Mutations in a nanobody designed against translation elongation factor-like protein

Target sequence: MSEEIIGVVKTYFSKVGVAALEVTHGKISLGNTLKIKGHTTHFEMTVGSMQKDKQAILEAEIGDVIGIKVPERVRENDTVIKVTP

Starting nanobody (numbered sequentially, not by an antibody scheme): EVQLVESGGGLVQPGGSLRLSCAASGGTFSRLILGWFRQAPGKEREFVAAILPSNGKTAYADSVKGRFTISADNSKNTAYLQMNSLKPEDTAVYYCAKIGANFQDDWGQGTLVTVSS

In silico complex, binder last:
Amino acid sequence: MSEEIIGVVKTYFSKVGVAALEVTHGKISLGNTLKIKGHTTHFEMTVGSMQKDKQAILEAEIGDVIGIKVPERVRENDTVIKVTP
Amino acid sequence: EVQLVESGGGLVQPGGSLRLSCAASGGTFSRLILGWFRQAPGKEREFVAAILPSNGKTAYADSVKGRFTISADNSKNTAYLQMNSLKPEDTAVYYCAKIGANFQDDWGQGTLVTVSS
């Protein structure tokens, strides 16, 4: 099991439960397990869908700003960590 | 409007194999992300695998990597999920889905896979 910081939360859209994330290192794919951590945030999730520029995507790379559906509220600047078994 | 029809579910022994099919009609198949999700009794639906048929790129949940393979046949507008080395914990209703814009996925009716001795 390894953990890699791969991004940061940019904003949260509470009405739809979607986080905007910037990928700062590595990549994110559908099926990946993420931890999102901050002062008030601490949870894991599996990525089931991602969007960039209003289109569904399968993989995001460094520099992408993407939307993902999240199970709990997140805050700007929360850390996004990829967990690899 | 894309319509999805799943097939291929059934009863299989542990260690066995099944191949699921998802035929898509309507829409632009090559620009869809087609995926499989599954839901076991009493559990939430979980991601299994996805493919983008335009370039063949795939993604898998960690729990199925190495055992399941998703593929697509663009001439038939069909995605396939080859499931090998099946385990009792793979028992679920498997849904084909178009993973869509606005976080709105379109689902098929589901096909039951039971893995039991």

All structures and binding changes were computed predictions, not laboratory measurements.

(1) The first mutant carried A101Q in CDR3. In the starting design, which served as the initial reference, Ala101 only grazed target Gln51 and Lys54. The mutant was predicted to be essentially indistinguishable from the reference and was not kept. Gln101 merely brushed target Gln51, so the longer side chain apparently added little.

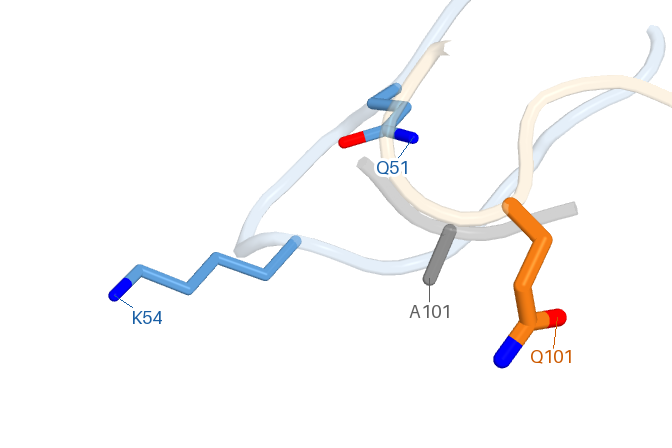
A101Q near target Gln51 and Lys54, with the old side chain in gray, the new one in orange and target residues in blue. These views use one predicted model apiece and draw its polar contacts as dashes; some don't hold up in repeat predictions, and the text doesn't count them.

(2) A59D in CDR2 was paired with N102S in CDR3. Ala59 had rested against target Leu30, and Asn102 had formed a backbone hydrogen bond with target Gln51. With these mutations, predicted binding came out far weaker than for the reference. No reliable pose was obtained. A carboxylate beside a leucine was plausibly unfavorable, although its effect could not be separated from that of N102S.

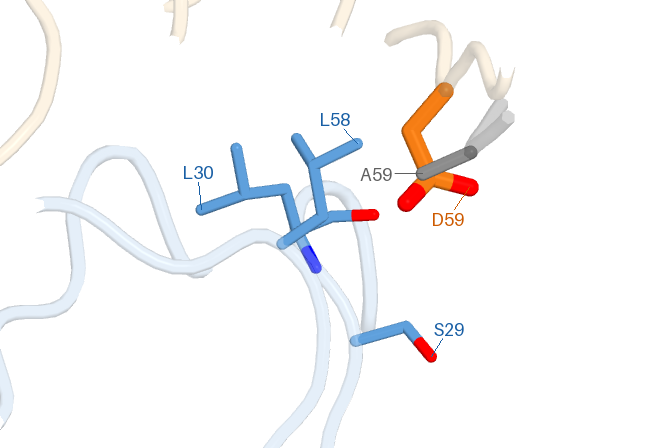
A59D with target Ser29, Leu30 and Leu58.

(3) N102E alone replaced the asparagine bonded to target Gln51. For this mutant, computed binding strength stayed about the same, and the reference was retained. Glu102 hydrogen-bonded to target Ser49 and binder Ile99 reached target Leu30, while binder Phe103 lost its packing against target Val18, Gln51 and Gly67. The gains and losses may have cancelled.

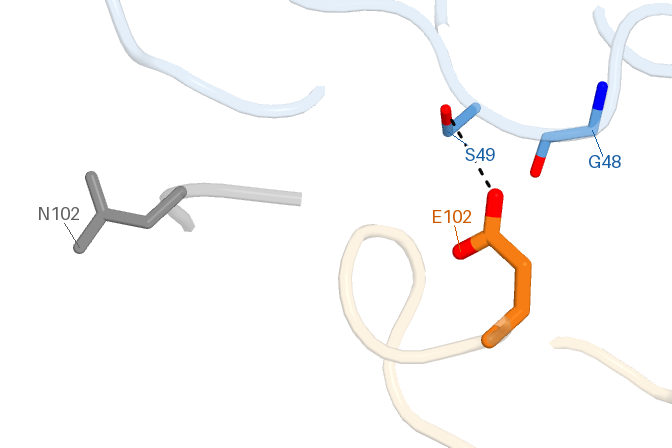
N102E with target Gly48 and Ser49, the earlier binder superimposed on the new pose.

(4) A50H and G100P were introduced together. Ala50 in CDR2 had lightly touched target Leu30 and Leu58, and Gly100 in CDR3 had made a backbone hydrogen bond with target Gln51. The pair made for a far worse predicted binder, which could not be placed with confidence. Proline lacks an amide hydrogen and restricts the backbone, so it may have disrupted that bond; histidine may also have crowded the leucines.

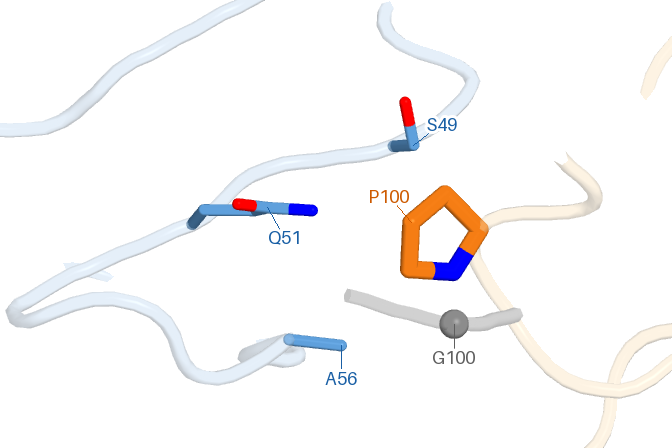
G100P with target Ser49, Gln51 and Ala56, the mutant superimposed on the earlier pose.

(5) I99R and A101V both lay in CDR3, where Ile99 had packed against target Ser49 and Ala101 had skimmed target Gln51 and Lys54. The mutant was expected to lose affinity. Arg99 hydrogen-bonded to the backbone of target Gly48, and Val101 gained a backbone hydrogen bond to target Gln51 and packing against Lys54 and Gln55. Binder Phe103 lost its packing on target Lys69, but the contacts did not clearly explain the decline.

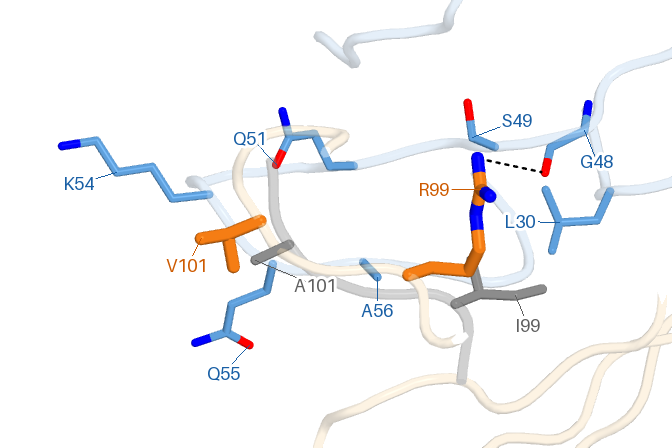
I99R and A101V with target Leu30, Gly48, Ser49, Gln51, Lys54, Gln55 and Ala56.

(6) I99Y was combined with F103R. Ile99 had contacted target Ser49, while the Phe103 ring had lain against target Val18, Gln51, Gly67, Ile68 and Lys69. In this case, modelled binding got much worse, and no dependable pose emerged. Placing a charge on that partly hydrophobic patch was a likely cause, although the mutations were not tested separately.

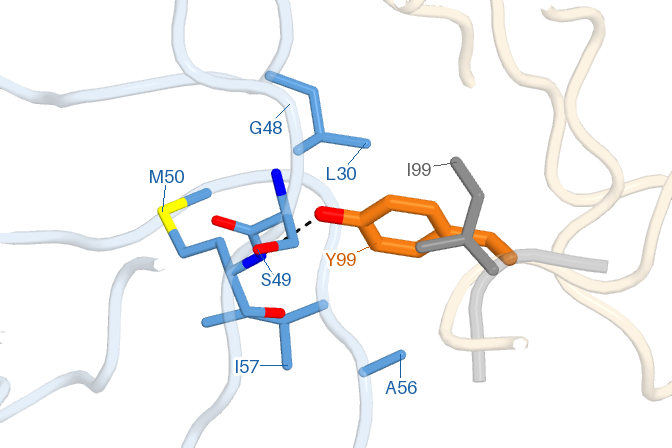
I99Y with target Leu30, Gly48, Ser49, Met50, Ala56 and Ile57.

(7) I33L altered a CDR1 residue that had packed against target loop residues Ala56, Ile57 and Leu58. The prediction flagged this mutant as probably tighter, and it became the reference. Leu33 kept the same partners; binder Leu52 gained packing on target Leu58, and binder Ile99 lost its packing on target Ser49. Moving the side-chain branch away from the backbone may have improved the fit while preserving size and hydrophobicity.

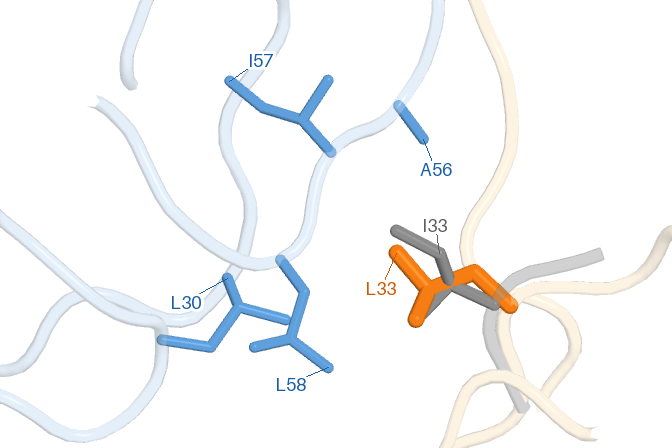
I33L with target Leu30, Ala56, Ile57 and Leu58.

(8) T58M in CDR2 was paired with G100Q. Thr58 had grazed target Leu58, and Gly100 had made its backbone bond with target Gln51. With both mutations, predicted binding came out stronger, and both were carried forward. Met58 and Gln100 only brushed target Leu58 and Ala56, respectively. Binder Ile99 regained target Ser49 and binder Ala101 settled against target Lys54 and Gln55, whereas the binder's Leu52 packing and Asn102 hydrogen bond were lost. A shift of CDR3 may have helped, but neither mutation could be credited alone.

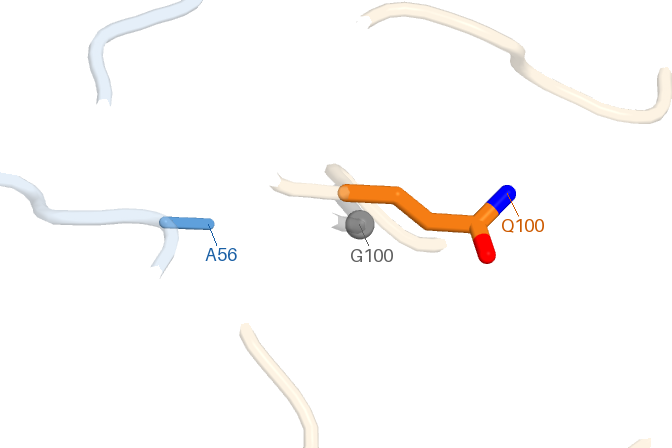
G100Q with target Ala56.

(9) A59L enlarged an alanine that now sat against both Leu30 and Leu58 of the target. For this mutant, computed binding strength shrank sharply, and the pose was uncertain. Together with the earlier mutant containing aspartate here, this suggested room for only a small side chain, even beside hydrophobic partners.

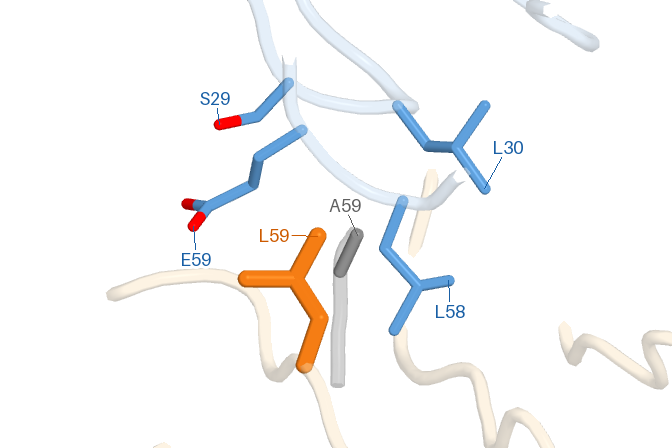
A59L with target Ser29, Leu30, Leu58 and Glu59.

(10) I99E and A101Q replaced Ile99, which had packed against target Ser49, and Ala101, which had packed against target Lys54 and Gln55. They made for a much poorer binder in the prediction. Neither new residue held a consistent contact, and binder Ala59 lost its packing on target Leu58. Because A101Q had been neutral in the starting design, the glutamate was the likelier cause, though the background had since changed.

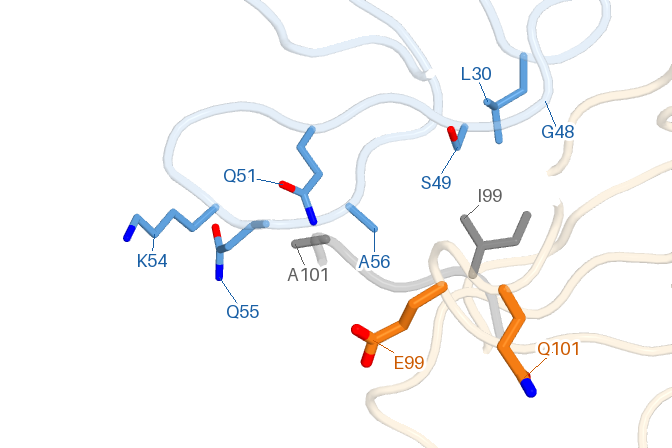
I99E and A101Q with target Leu30, Gly48, Ser49, Gln51, Lys54, Gln55 and Ala56.

(11) L33W was combined with F103Y. Leu33 had contacted target Ala56, Ile57 and Leu58, and Phe103 had contacted target Val18, Ser49, Gln51, Ile68 and Lys69. The mutant was expected to lose much of its affinity, and no trustworthy complex resulted. Tryptophan may have been too bulky against the target loop, although a cost from the tyrosine hydroxyl could not be excluded.

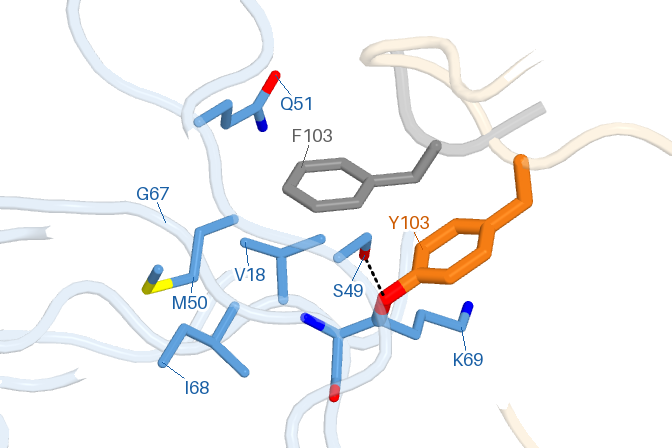
F103Y with target Val18, Ser49, Met50, Gln51, Gly67, Ile68 and Lys69.

(12) A101G and F103W removed the methyl group lying against target Lys54 and Gln55 and enlarged the ring on the patch around target Val18 and Ile68. Here, modelled binding got worse. Gly101 only skimmed target Gln51 and Ala56. Trp103 packed against target Ser49, Gln51 and Lys69 but not Val18 or Ile68, while binder Phe47 gained target Thr46. A more flexible loop may have left the larger ring poorly seated.

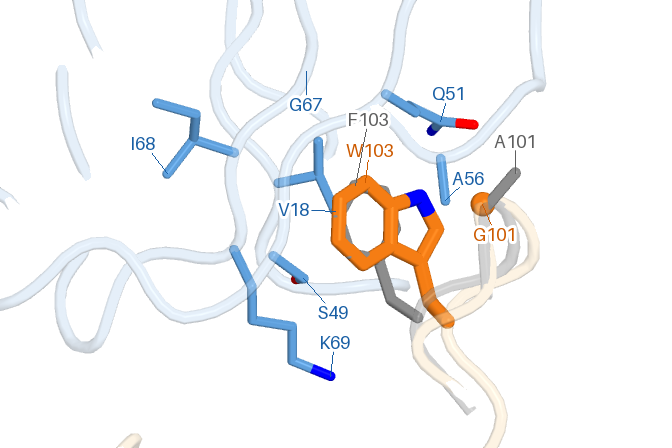
F103W and A101G with target Val18, Ser49, Gln51, Ala56, Gly67, Ile68 and Lys69.

(13) I99Y and F103W were next combined, replacing the isoleucine on target Ser49 and the phenylalanine on the patch around target Val18 and Ile68. The mutant was flagged as a tighter predicted binder and became the reference. Tyr99 hydrogen-bonded to the backbone of target Gly48 and packed against Gly48, Ser49 and Ala56. Trp103 covered target Val16, Val18, Ser49 to Gln51 and Gly67 to Lys69, with a backbone hydrogen bond to Lys69. Binder Phe37 reached target Gly48, and binder Gln100 and Ala101 made backbone bonds with target Gln51, though Ala101 lost its earlier packing. Each mutation had fared poorly with another partner, so the two rings may have helped seat each other.

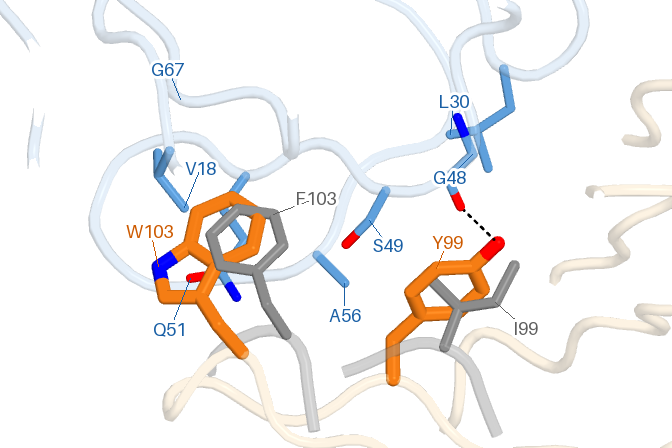
F103W and I99Y with target Val18, Leu30, Gly48, Ser49, Gln51, Ala56 and Gly67.

(14) L33Y was paired with the reversion Y99I. Leu33 had lain along target Ala56 to Leu58, and Tyr99 had bonded to target Gly48. With these mutations, computed binding came out far weaker, with no reliable pose. Isoleucine could not supply the tyrosine's hydrogen bond, and an aromatic residue at position 33 may again have been too large.

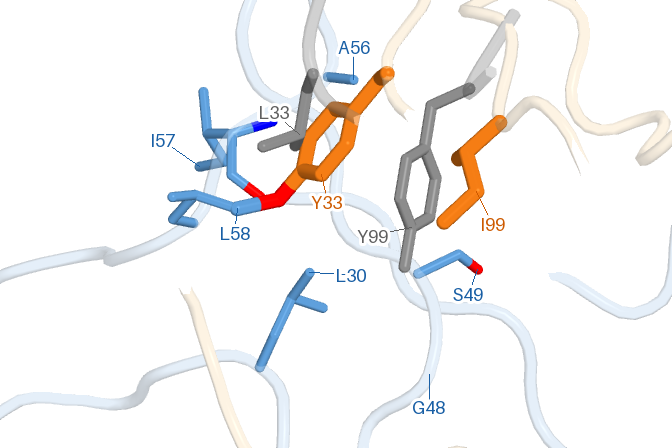
L33Y and Y99I with target Leu30, Gly48, Ser49, Ala56, Ile57 and Leu58.

(15) L52I and Y99F changed a CDR2 leucine that had grazed target Leu58 and the tyrosine that had engaged target Gly48, Ser49 and Ala56. For this mutant, predicted binding strength fell. Ile52 packed against target Ala56 and Leu58, while binder Leu33 left that loop for target Leu30 and Ser49. Phe99 retained only Ser49. The missing hydroxyl, the displacement of Leu33 or both could have been responsible.

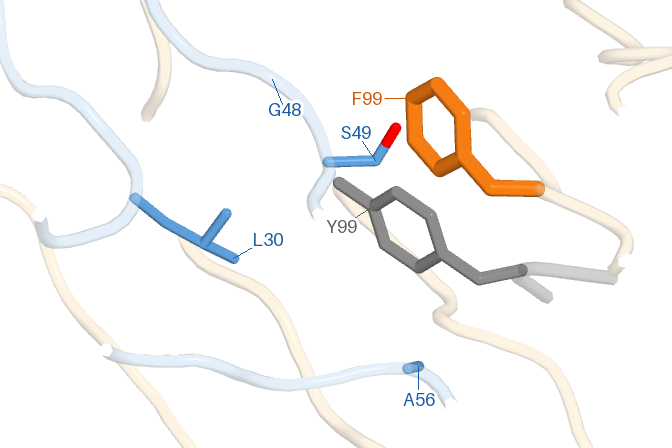
Y99F with target Leu30, Gly48, Ser49 and Ala56.

(16) Y99L and Q100S replaced the residues hydrogen-bonded to target Gly48 and Gln51, respectively. They made for a worse binder in the model. Ser100 preserved the backbone bond with Gln51, but Leu99 only brushed target Leu30 and Ala56. Loss of the tyrosine's packing and hydrogen bond therefore seemed the likelier explanation.

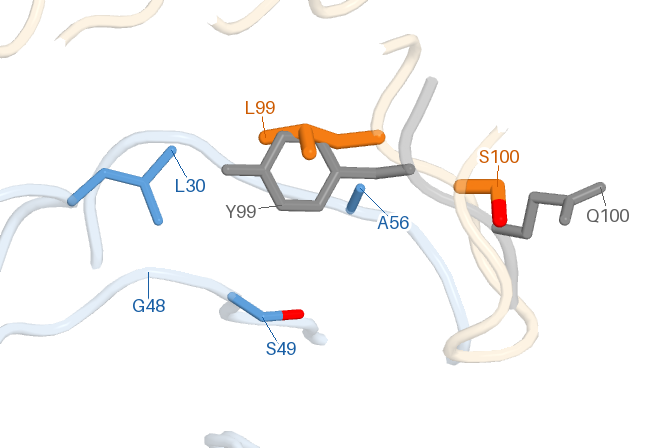
Y99L and Q100S with target Leu30, Gly48, Ser49 and Ala56.

(17) A50S was combined with Y99V. Ala50 had lightly touched target Leu30 and Leu58, and Tyr99 had spanned target Gly48, Ser49 and Ala56. The mutant was expected to lose a great deal of affinity, and its placement was uncertain. Valine was probably too short to replace the tyrosine, and a polar serine near the leucines may have added to the cost.

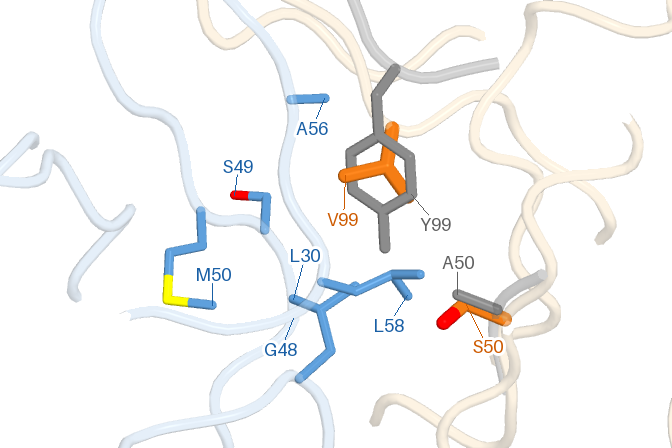
Y99V and A50S with target Leu30, Gly48, Ser49, Met50, Ala56 and Leu58.

(18) L52R was paired with the reversion Q100G. Leu52 had made marginal contact with target Leu58, and Gln100 a backbone bond with target Gln51. This time, modelled binding got better, and the mutant became the reference. Arg52 hydrogen-bonded to the backbone of target Ala56, and Gly100 kept the Gln51 bond. Binder Asn102 and Trp103 gained backbone bonds with Gln51, and Asn102 also paired its backbone with that of target Lys54. Binder Ala101 lost its Gln51 bond, and Trp103 lost its packing on target Val16 and its bond to Lys69. The arginine's reach and the glycine's flexibility may both have contributed.

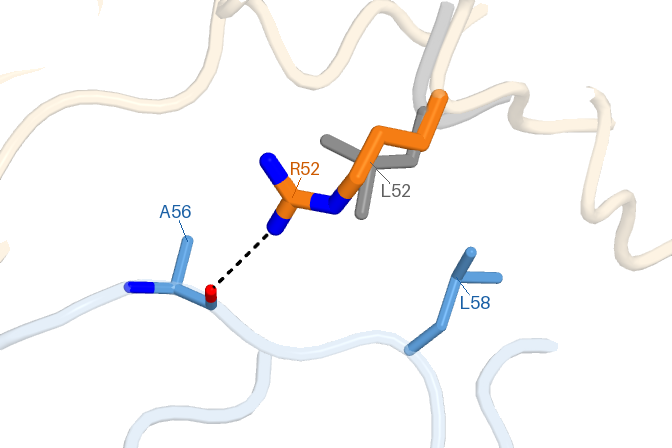
L52R with target Ala56 and Leu58.

(19) L33G and R52Q replaced the leucine packed along target Ala56 to Leu58 and the arginine bonded to the Ala56 backbone. The prediction flagged the mutant as probably far looser than the reference and gave no dependable pose. Removing one side chain and shortening the other likely released the binder's hold on this loop.

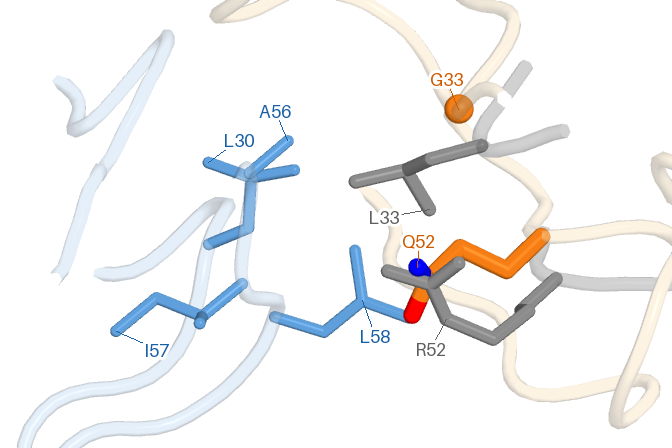
L33G and R52Q with target Leu30, Ala56, Ile57 and Leu58.

The best design was mutant 18, which was predicted to bind far better than the starting nanobody. It carried I33L, L52R, T58M, I99Y and F103W, with position 100 restored to glycine.

Final sequence: EVQLVESGGGLVQPGGSLRLSCAASGGTFSRLLLGWFRQAPGKEREFVAAIRPSNGKMAYADSVKGRFTISADNSKNTAYLQMNSLKPEDTAVYYCAKYGANWQDDWGQGTLVTVSS

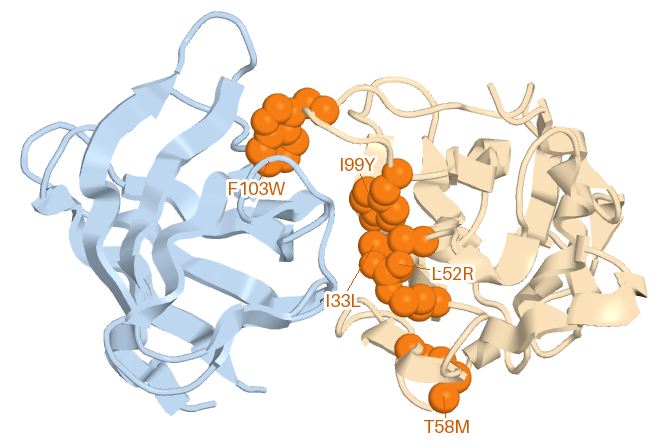
The final complex, with the target in pale blue, the binder in pale orange and side chains differing from the start as orange spheres.

Overall, the predictions favored two aromatic residues together in CDR3: tyrosine at position 99, bonded to the backbone of target Gly48, and tryptophan at 103, spread over target Val18, Ser49 to Gln51 and Gly67 to Lys69. The intervening binder residues held target Gln51 and Lys54 largely through backbone hydrogen bonds, and either glycine or glutamine was accommodated at 100. Against the target loop from Ala56 to Leu58, the predictions favored leucine at 33 and, alongside Gly100, arginine at 52. A small alanine at 59 suited target Leu30. The framework completed the interface, with Phe37 and Phe47 around target Gly48 and Asp62 against target Thr33 and Pro85.

The predictions disfavored a larger residue at binder position 59. They also disfavored mutants carrying aromatic residues or glycine at 33, replacements for Tyr99 or Ala50, proline at 100 or arginine at 103, although these all came from paired mutations and their individual costs remained uncertain.